# An antibody Fv against a SnoaL-like domain-containing protein

Our target was a SnoaL-like domain-containing protein: MIDREALERLDDARLAAWDTHRIDAFVDLLADDFVLRDTTVGAPITTRAGAREYVEAWLTALPDMRIRRTSRLVDDDDGAVAAEVEFTGTHTGPMAVGSTQVPPTGRTVVGRGAYFARVKDGRFVELSIHPDLAGIMTQLDLMP

Our starting binder was this antibody Fv: VH: QVQLQESGPGLVKPSQTLSLTCSFSGFSLSTSIISVGWIRQPSGKGLEWLAYILRDDFKLYNPSLKSRLTISKDTSKNQVSLKITSVTAADTAVYFCARARLFIPDYWGQGTLVTVSS VL: DIQMTQSTSSLSASVGDRVTITCRASQRIWNFLAWYQQKPGKAVKLLIYYADKLQSGVPSRFSGSGSGTDYTLTISSLQQEDFATYFCQQLASLPFTFGQGTKLEIK

Predicted structure:
Amino acid sequence: MIDREALERLDDARLAAWDTHRIDAFVDLLADDFVLRDTTVGAPITTRAGAREYVEAWLTALPDMRIRRTSRLVDDDDGAVAAEVEFTGTHTGPMAVGSTQVPPTGRTVVGRGAYFARVKDGRFVELSIHPDLAGIMTQLDLMP
Amino acid sequence: QVQLQESGPGLVKPSQTLSLTCSFSGFSLSTSIISVGWIRQPSGKGLEWLAYILRDDFKLYNPSLKSRLTISKDTSKNQVSLKITSVTAADTAVYFCARARLFIPDYWGQGTLVTVSS
Amino acid sequence: DIQMTQSTSSLSASVGDRVTITCRASQRIWNFLAWYQQKPGKAVKLLIYYADKLQSGVPSRFSGSGSGTDYTLTISSLQQEDFATYFCQQLASLPFTFGQGTKLEIK
Repeated sequence: MIDREALERLDDARLAAWDTHRIDAFVDLLADDFVLRDTTVGAPITTRAGAREYVEAWLTALPDMRIRRTSRLVDDDDGAVAAEVEFTGTHTGPMAVGSTQVPPTGRTVVGRGAYFARVKDGRFVELSIHPDLAGIMTQLDLMP
Repeated sequence: QVQLQESGPGLVKPSQTLSLTCSFSGFSLSTSIISVGWIRQPSGKGLEWLAYILRDDFKLYNPSLKSRLTISKDTSKNQVSLKITSVTAADTAVYFCARARLFIPDYWGQGTLVTVSS
Repeated sequence: DIQMTQSTSSLSASVGDRVTITCRASQRIWNFLAWYQQKPGKAVKLLIYYADKLQSGVPSRFSGSGSGTDYTLTISSLQQEDFATYFCQQLASLPFTFGQGTKLEIK
């Protein structure tokens, strides 16, 4: 059982690590047996090195990324959070989107997404991340 | 069959504006992944990417030259044009027009030599 | 800007030889690399994109490999028509920079 305020502080810290580009701060919040899923990535990420690479790929594509939460639902009985986010950045590095590799376009992106997180023993055991990829691709003028 | 043909002045005096036109056929600027742009090569030297233009008139410039470059298109004529202001001898090069797919130039013209000389 | 270095400016080889041409980036480019062939008086030709993908219509004797900062173009059995200058280009960061070129001369 986790108290609601503790759960919210952990989720706030996780998002702040992304917003401030502190990759090690994010990785340190993950449990030893964590699973991180992103719907734009083909396989679950279960290693700290993989989690670093995952954040690095986002920050390589959008080196000036900022991210904020726009809504949150908390289930402190299950140690769970569901939320929506908005992120902004300038596409100045390579971006891999499924099977499509996109060189930097120089365009500004205002992206949206959702995440589901579960905490156990003060660390994240599950993260499921759902970027609105179609919205990003539309803003890059890369939709068919 | 994709073809691109460059047209340029041949000789330009220093401080003037260099104007180039690319006429292309076998494709159009009708999809988001296709761009047309310019790459140049000074004699005996490497290639330098200059600019791309896309169907929605979005323009992507080499940052080191951006203040001197203007790329434009005329989609009714299948043409893309480049202007380079305030030219110097350093702008002497063969200028290539290219079609690019996701910014990778997969078809190139034969190039046109522009010499900047007094 | 990402500097692309082709350490060999000129290379001589015979028809039938296996030839390798190298390209080094000044920072990681995530396999966003293309190879081109340039012959005098001819349009430049794309050979390889995304480090190892063969462009349609390019003979299978051409291949690309590498990762990180180090990339290689290989011609498995050199033909007379392969006499040309070969350039790499990175597409990981603006501006999209090229290597200086490697001139392949056939003995």

The site was mostly loops. The light chain, VL, covered a proline-rich patch formed by target P94 and Q101 through P104. The heavy chain, VH, met target T105 and the charged R107 and D141.

I'll mark binder residues VH or VL, numbered sequentially along each chain, so any unmarked residue is the target's. All structures and binding effects here were computed, and would need confirming by experiment.

## The rim of the site and the VH loops

We begin with VL S93N. Placed in the starting design, this swap shifted predicted binding sharply for the worse. The serine had only grazed T92 and P104. Perhaps the larger asparagine had no room, but the variant could not be placed reliably on the target, so its contacts offered no explanation.

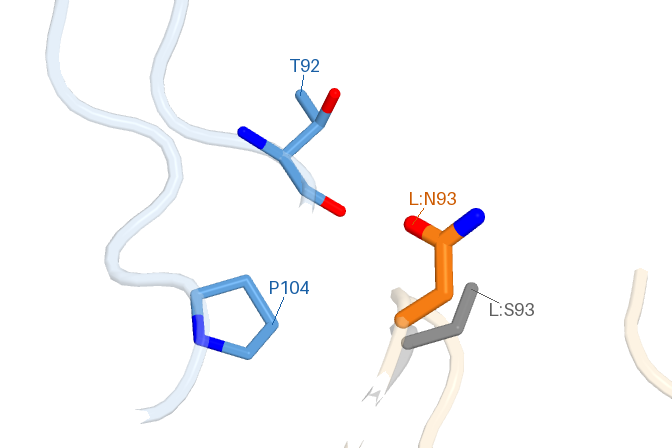
VL S93N beside target T92 and P104, with the old side chain gray, the new one orange and target residues blue. Only one of the repeated predictions is pictured each time, with dashes for its possible hydrogen bonds; the discussion ignores those that don't recur across predictions.

The next round combined VH S32T, VH D56E and VH F58D. Together, by the prediction, they probably left the binder holding far less tightly than the start. VH S32 had hydrogen-bonded to the D141 backbone, VH D56 had formed a salt bridge with R107, and VH F58 had rested against that same arginine. No dependable bound structure emerged. Trading an aromatic ring for another acid may have hurt, but we can't single out any swap.

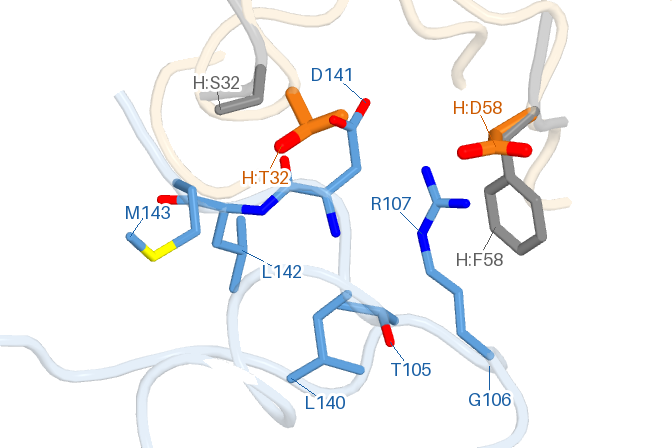
VH S32T and VH F58D, overlaid on the earlier design's pose, near target T105 to R107 and L140 to M143.

Then came VH I33G. In the model, this variant seemed to bind more strongly than the start, and it became the best design so far. The isoleucine had merely brushed L142, and glycine made similarly faint contact with D141 and L142. Elsewhere, VH R55 gained a hydrogen bond to the M143 backbone, while VH S32 stopped leaning on D141. Removing a branched side chain may have let the loop settle differently.

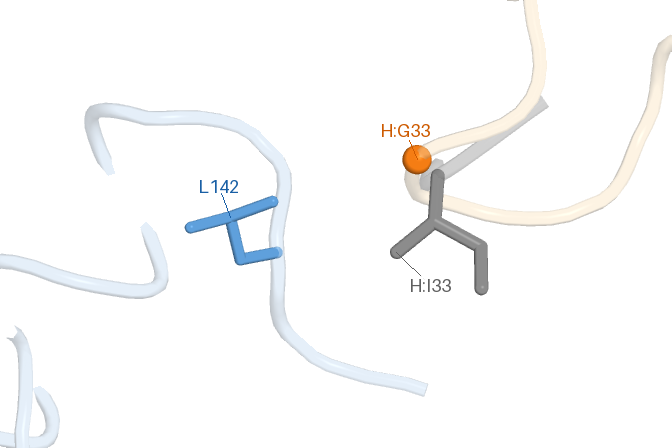
VH I33G next to target L142.

## The proline patch and the D141 loop

With that glycine carried forward, the next swap was VL F32L. Its predicted outcome was an improvement in binding, so it was kept too. Leucine held on to P94, Q101 and P103, giving up the ring's contact with V102. Other contacts shifted: VH F58 reached G106, VL Y50 moved its packing from Q101 to T100, and VH R55 lost its new hydrogen bond. A smaller hydrophobic group plausibly let the whole Fv seat better.

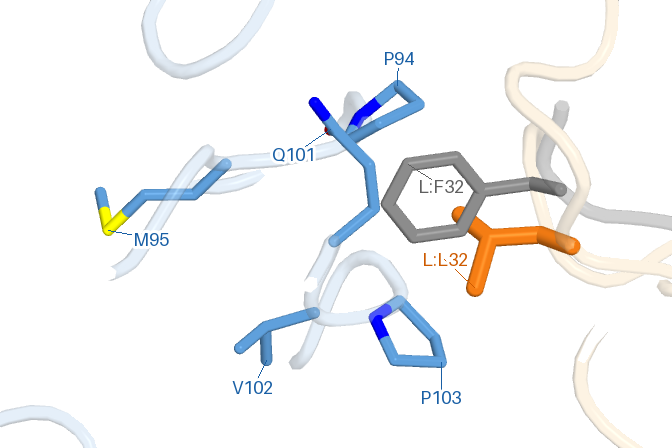
VL F32L among target P94, M95, Q101, V102 and P103.

For VH S32K, the model expected binding to hold, and the serine stayed. It had been lying against D141 and hydrogen-bonding to the M143 backbone, whereas lysine only skimmed that loop. A new contact between VH L102 and L142 may have made up the difference.

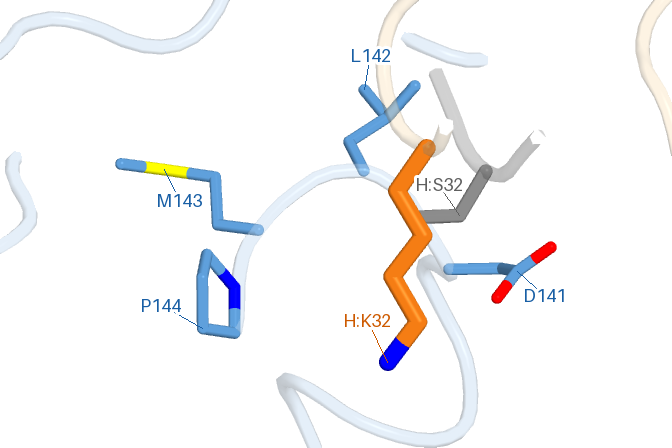
VH S32K alongside target D141 to P144.

VL W30L was evaluated next, and the computed call was neutral, so the tryptophan remained. Its broad ring had spanned T60, P94 and Q101, while leucine reached only P94. Apparently the extra coverage added little.

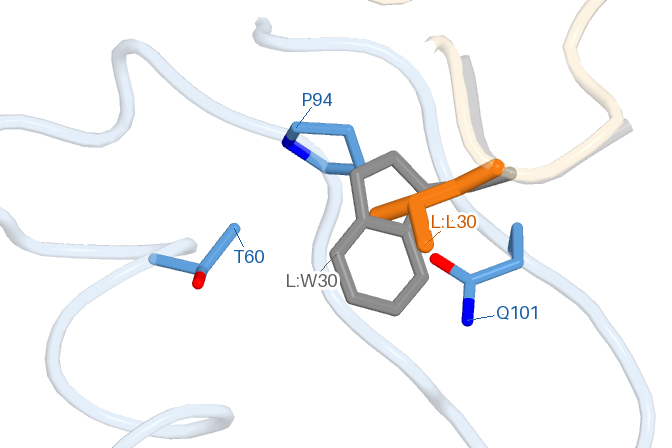
VL W30L with target T60, P94 and Q101.

VH R55M, placed in the best design so far, shifted predicted binding unfavorably and was dropped. The arginine had formed a salt bridge with D141. Methionine is also long and flexible, but uncharged, and it found no lasting partner. That suggested the charge was what mattered.

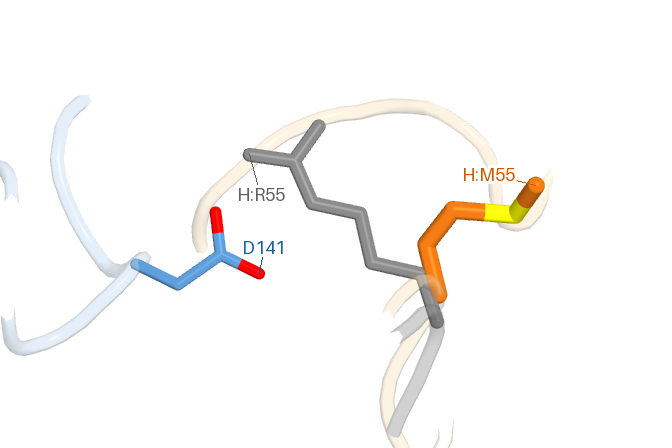
VH R55M opposite target D141.

## Around P103, P104 and the salt bridges

The following round tried VL F96M. Going by the model, it probably left binding just as tight, and it was not adopted. The phenylalanine had sat against P104. Methionine made no persistent contact, and VL Y50 slipped off T100, so those contacts looked dispensable.

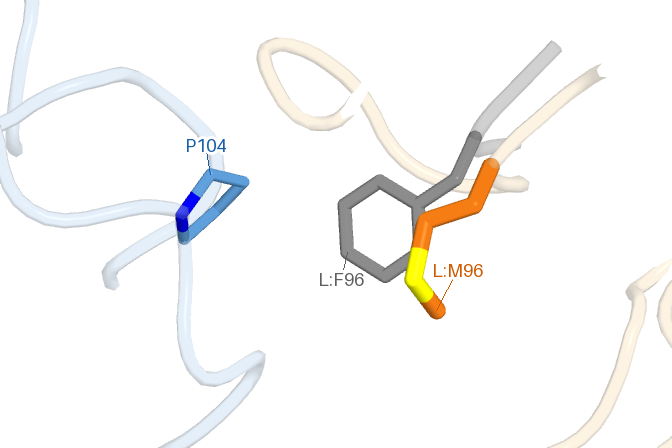
VL F96M near target P104.

Now take VH R55E, VH D56S and VL L91E together. This variant seemed, in the prediction, to bind far less strongly than the best design so far, and gave no trustworthy complex. The swaps put an acid opposite D141, removed the acid paired with R107, and set a charge where leucine had covered P103. Each was a plausible liability, but this round couldn't separate them.

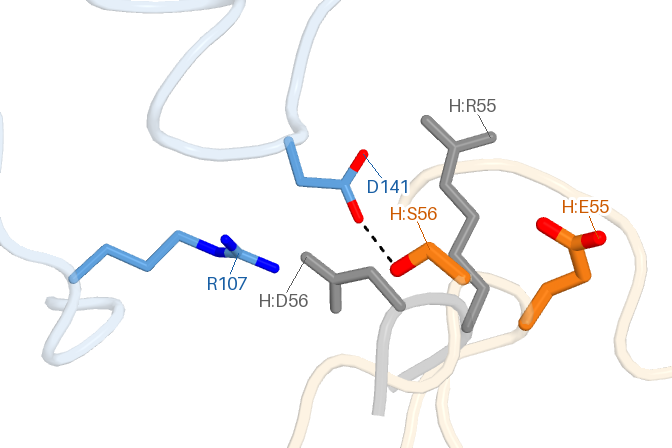
VH D56S and VH R55E with target R107 and D141.

What about VL L91D alone? The modelled outcome for binding was a loss, and the leucine stayed. Aspartate still touched P103, as VH L102 now did, but VL Y50 left T100 and VL F96 left P104. A proline ring offers a carboxylate nothing in return for shedding its water, which likely made this contact costly.

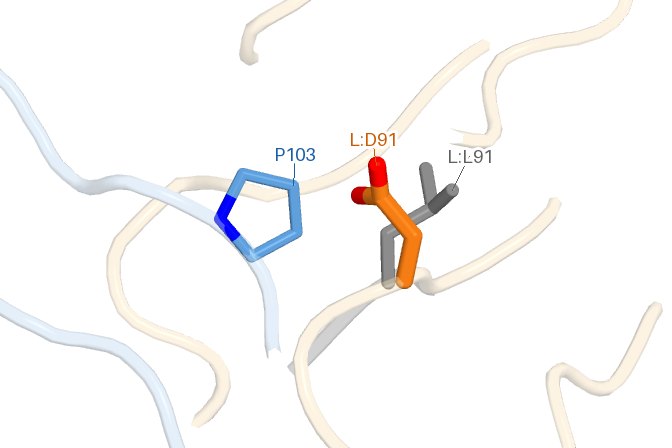
VL L91D against target P103.

For VL F96V, the model expected no real change in binding, and the best design so far stood. Like methionine, valine lacked a stable hold on P104, and VL Y50 again left T100. VH S32 exchanged its packing against D141 for a hydrogen bond to that backbone. Once more, the ring appeared optional.

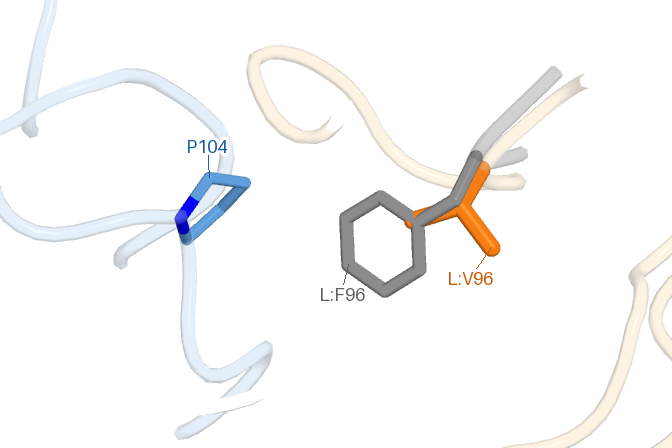
VL F96V near target P104.

## The VH loops and their neighbors

When VH F103Q was evaluated, the computed call on binding was favorable, and the swap was carried forward. Phenylalanine had lain across P104 and T105. Glutamine instead hydrogen-bonded to the backbone of P103 and P104. Prolines have no backbone NH, but their carbonyls accept hydrogen bonds, and an amide donor presumably suited them better than a ring did.

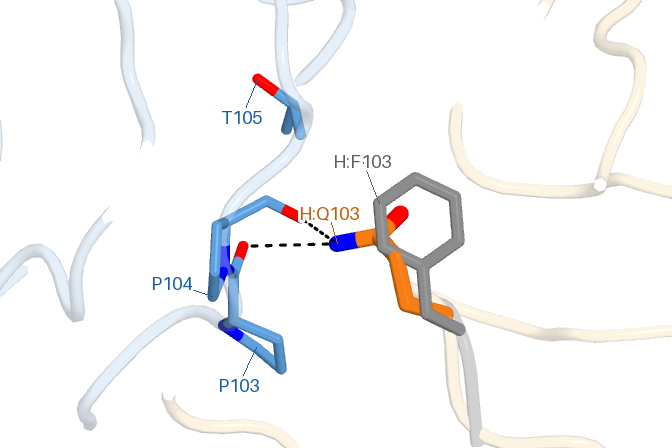
VH F103Q with target P103, P104 and T105.

Next, VH G33T, VH L54A and VL L94I went into the best design so far. Together they shifted predicted binding favorably, and all were kept. VH T33 nestled against L142 and made a main-chain hydrogen bond with the D141 backbone, where glycine had hardly made contact. VL I94 settled on P104, which the leucine had no longer been holding. VH A54, like its predecessor, only brushed R107. Elsewhere, VH Q103 added packing against P103, and VL Y50 bonded to the Q101 backbone. The credit belongs to the group, since no swap was tested alone.

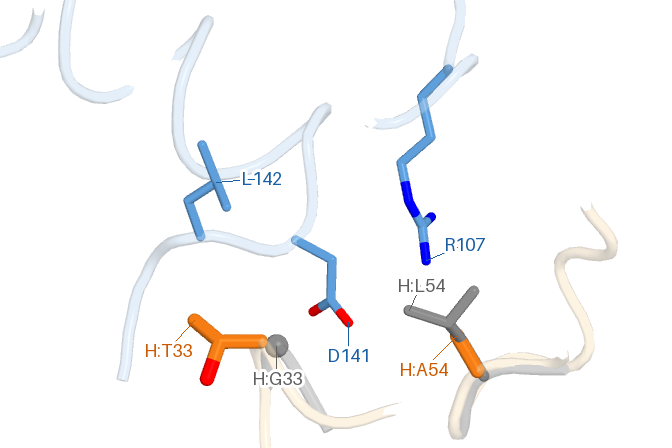
VH G33T and VH L54A with target R107, D141 and L142.

Then came VL L32I, which by the model's estimate probably left the binder holding just as tightly, so leucine was retained. Both isomers touched P94, Q101 and P103, suggesting that the position of the branch mattered little.

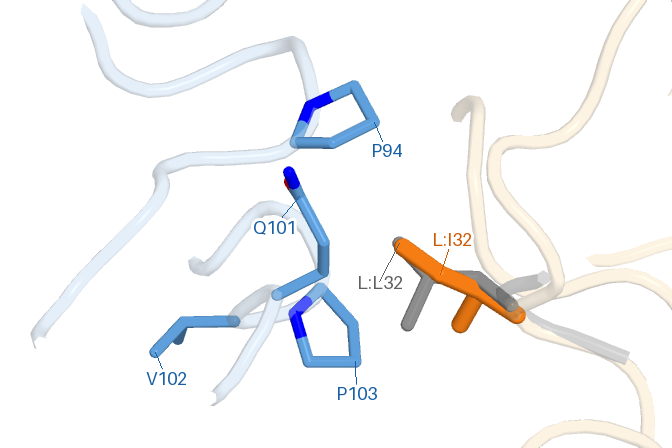
VL L32I among target P94, Q101, V102 and P103.

## The whole interface

The best design overall carried VH I33T (by way of glycine), VH L54A, VH F103Q, VL F32L and VL L94I. It was predicted to bind far better than the start, with a confidently modelled interface.

Here is its sequence: VH: QVQLQESGPGLVKPSQTLSLTCSFSGFSLSTSTISVGWIRQPSGKGLEWLAYIARDDFKLYNPSLKSRLTISKDTSKNQVSLKITSVTAADTAVYFCARARLQIPDYWGQGTLVTVSS VL: DIQMTQSTSSLSASVGDRVTITCRASQRIWNLLAWYQQKPGKAVKLLIYYADKLQSGVPSRFSGSGSGTDYTLTISSLQQEDFATYFCQQLASIPFTFGQGTKLEIK

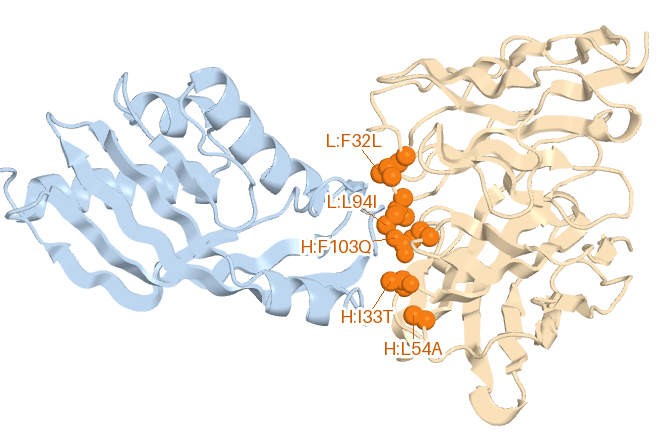
The final complex, with the target pale blue, the binder pale orange and side chains that differ from the start as orange spheres.

So what did this target want? On the charged side, the predictions favored arginine at VH 55, paired with D141. The best design also kept VH D56 and VH F58 against R107, though neither was tested alone. Bonds to the target's backbone featured too, from glutamine at VH 103 and, within a combined swap, from the main chain of VH T33.

Over the prolines, the predictions favored medium-sized hydrophobic side chains: leucine or isoleucine at VL 32, leucine at VL 91, and possibly isoleucine at VL 94. Aromatic rings at VL 30 and VL 96 were optional. They argued against removing the positive charge at VH 55, placing an acid at VL 91, or putting asparagine at VL 93.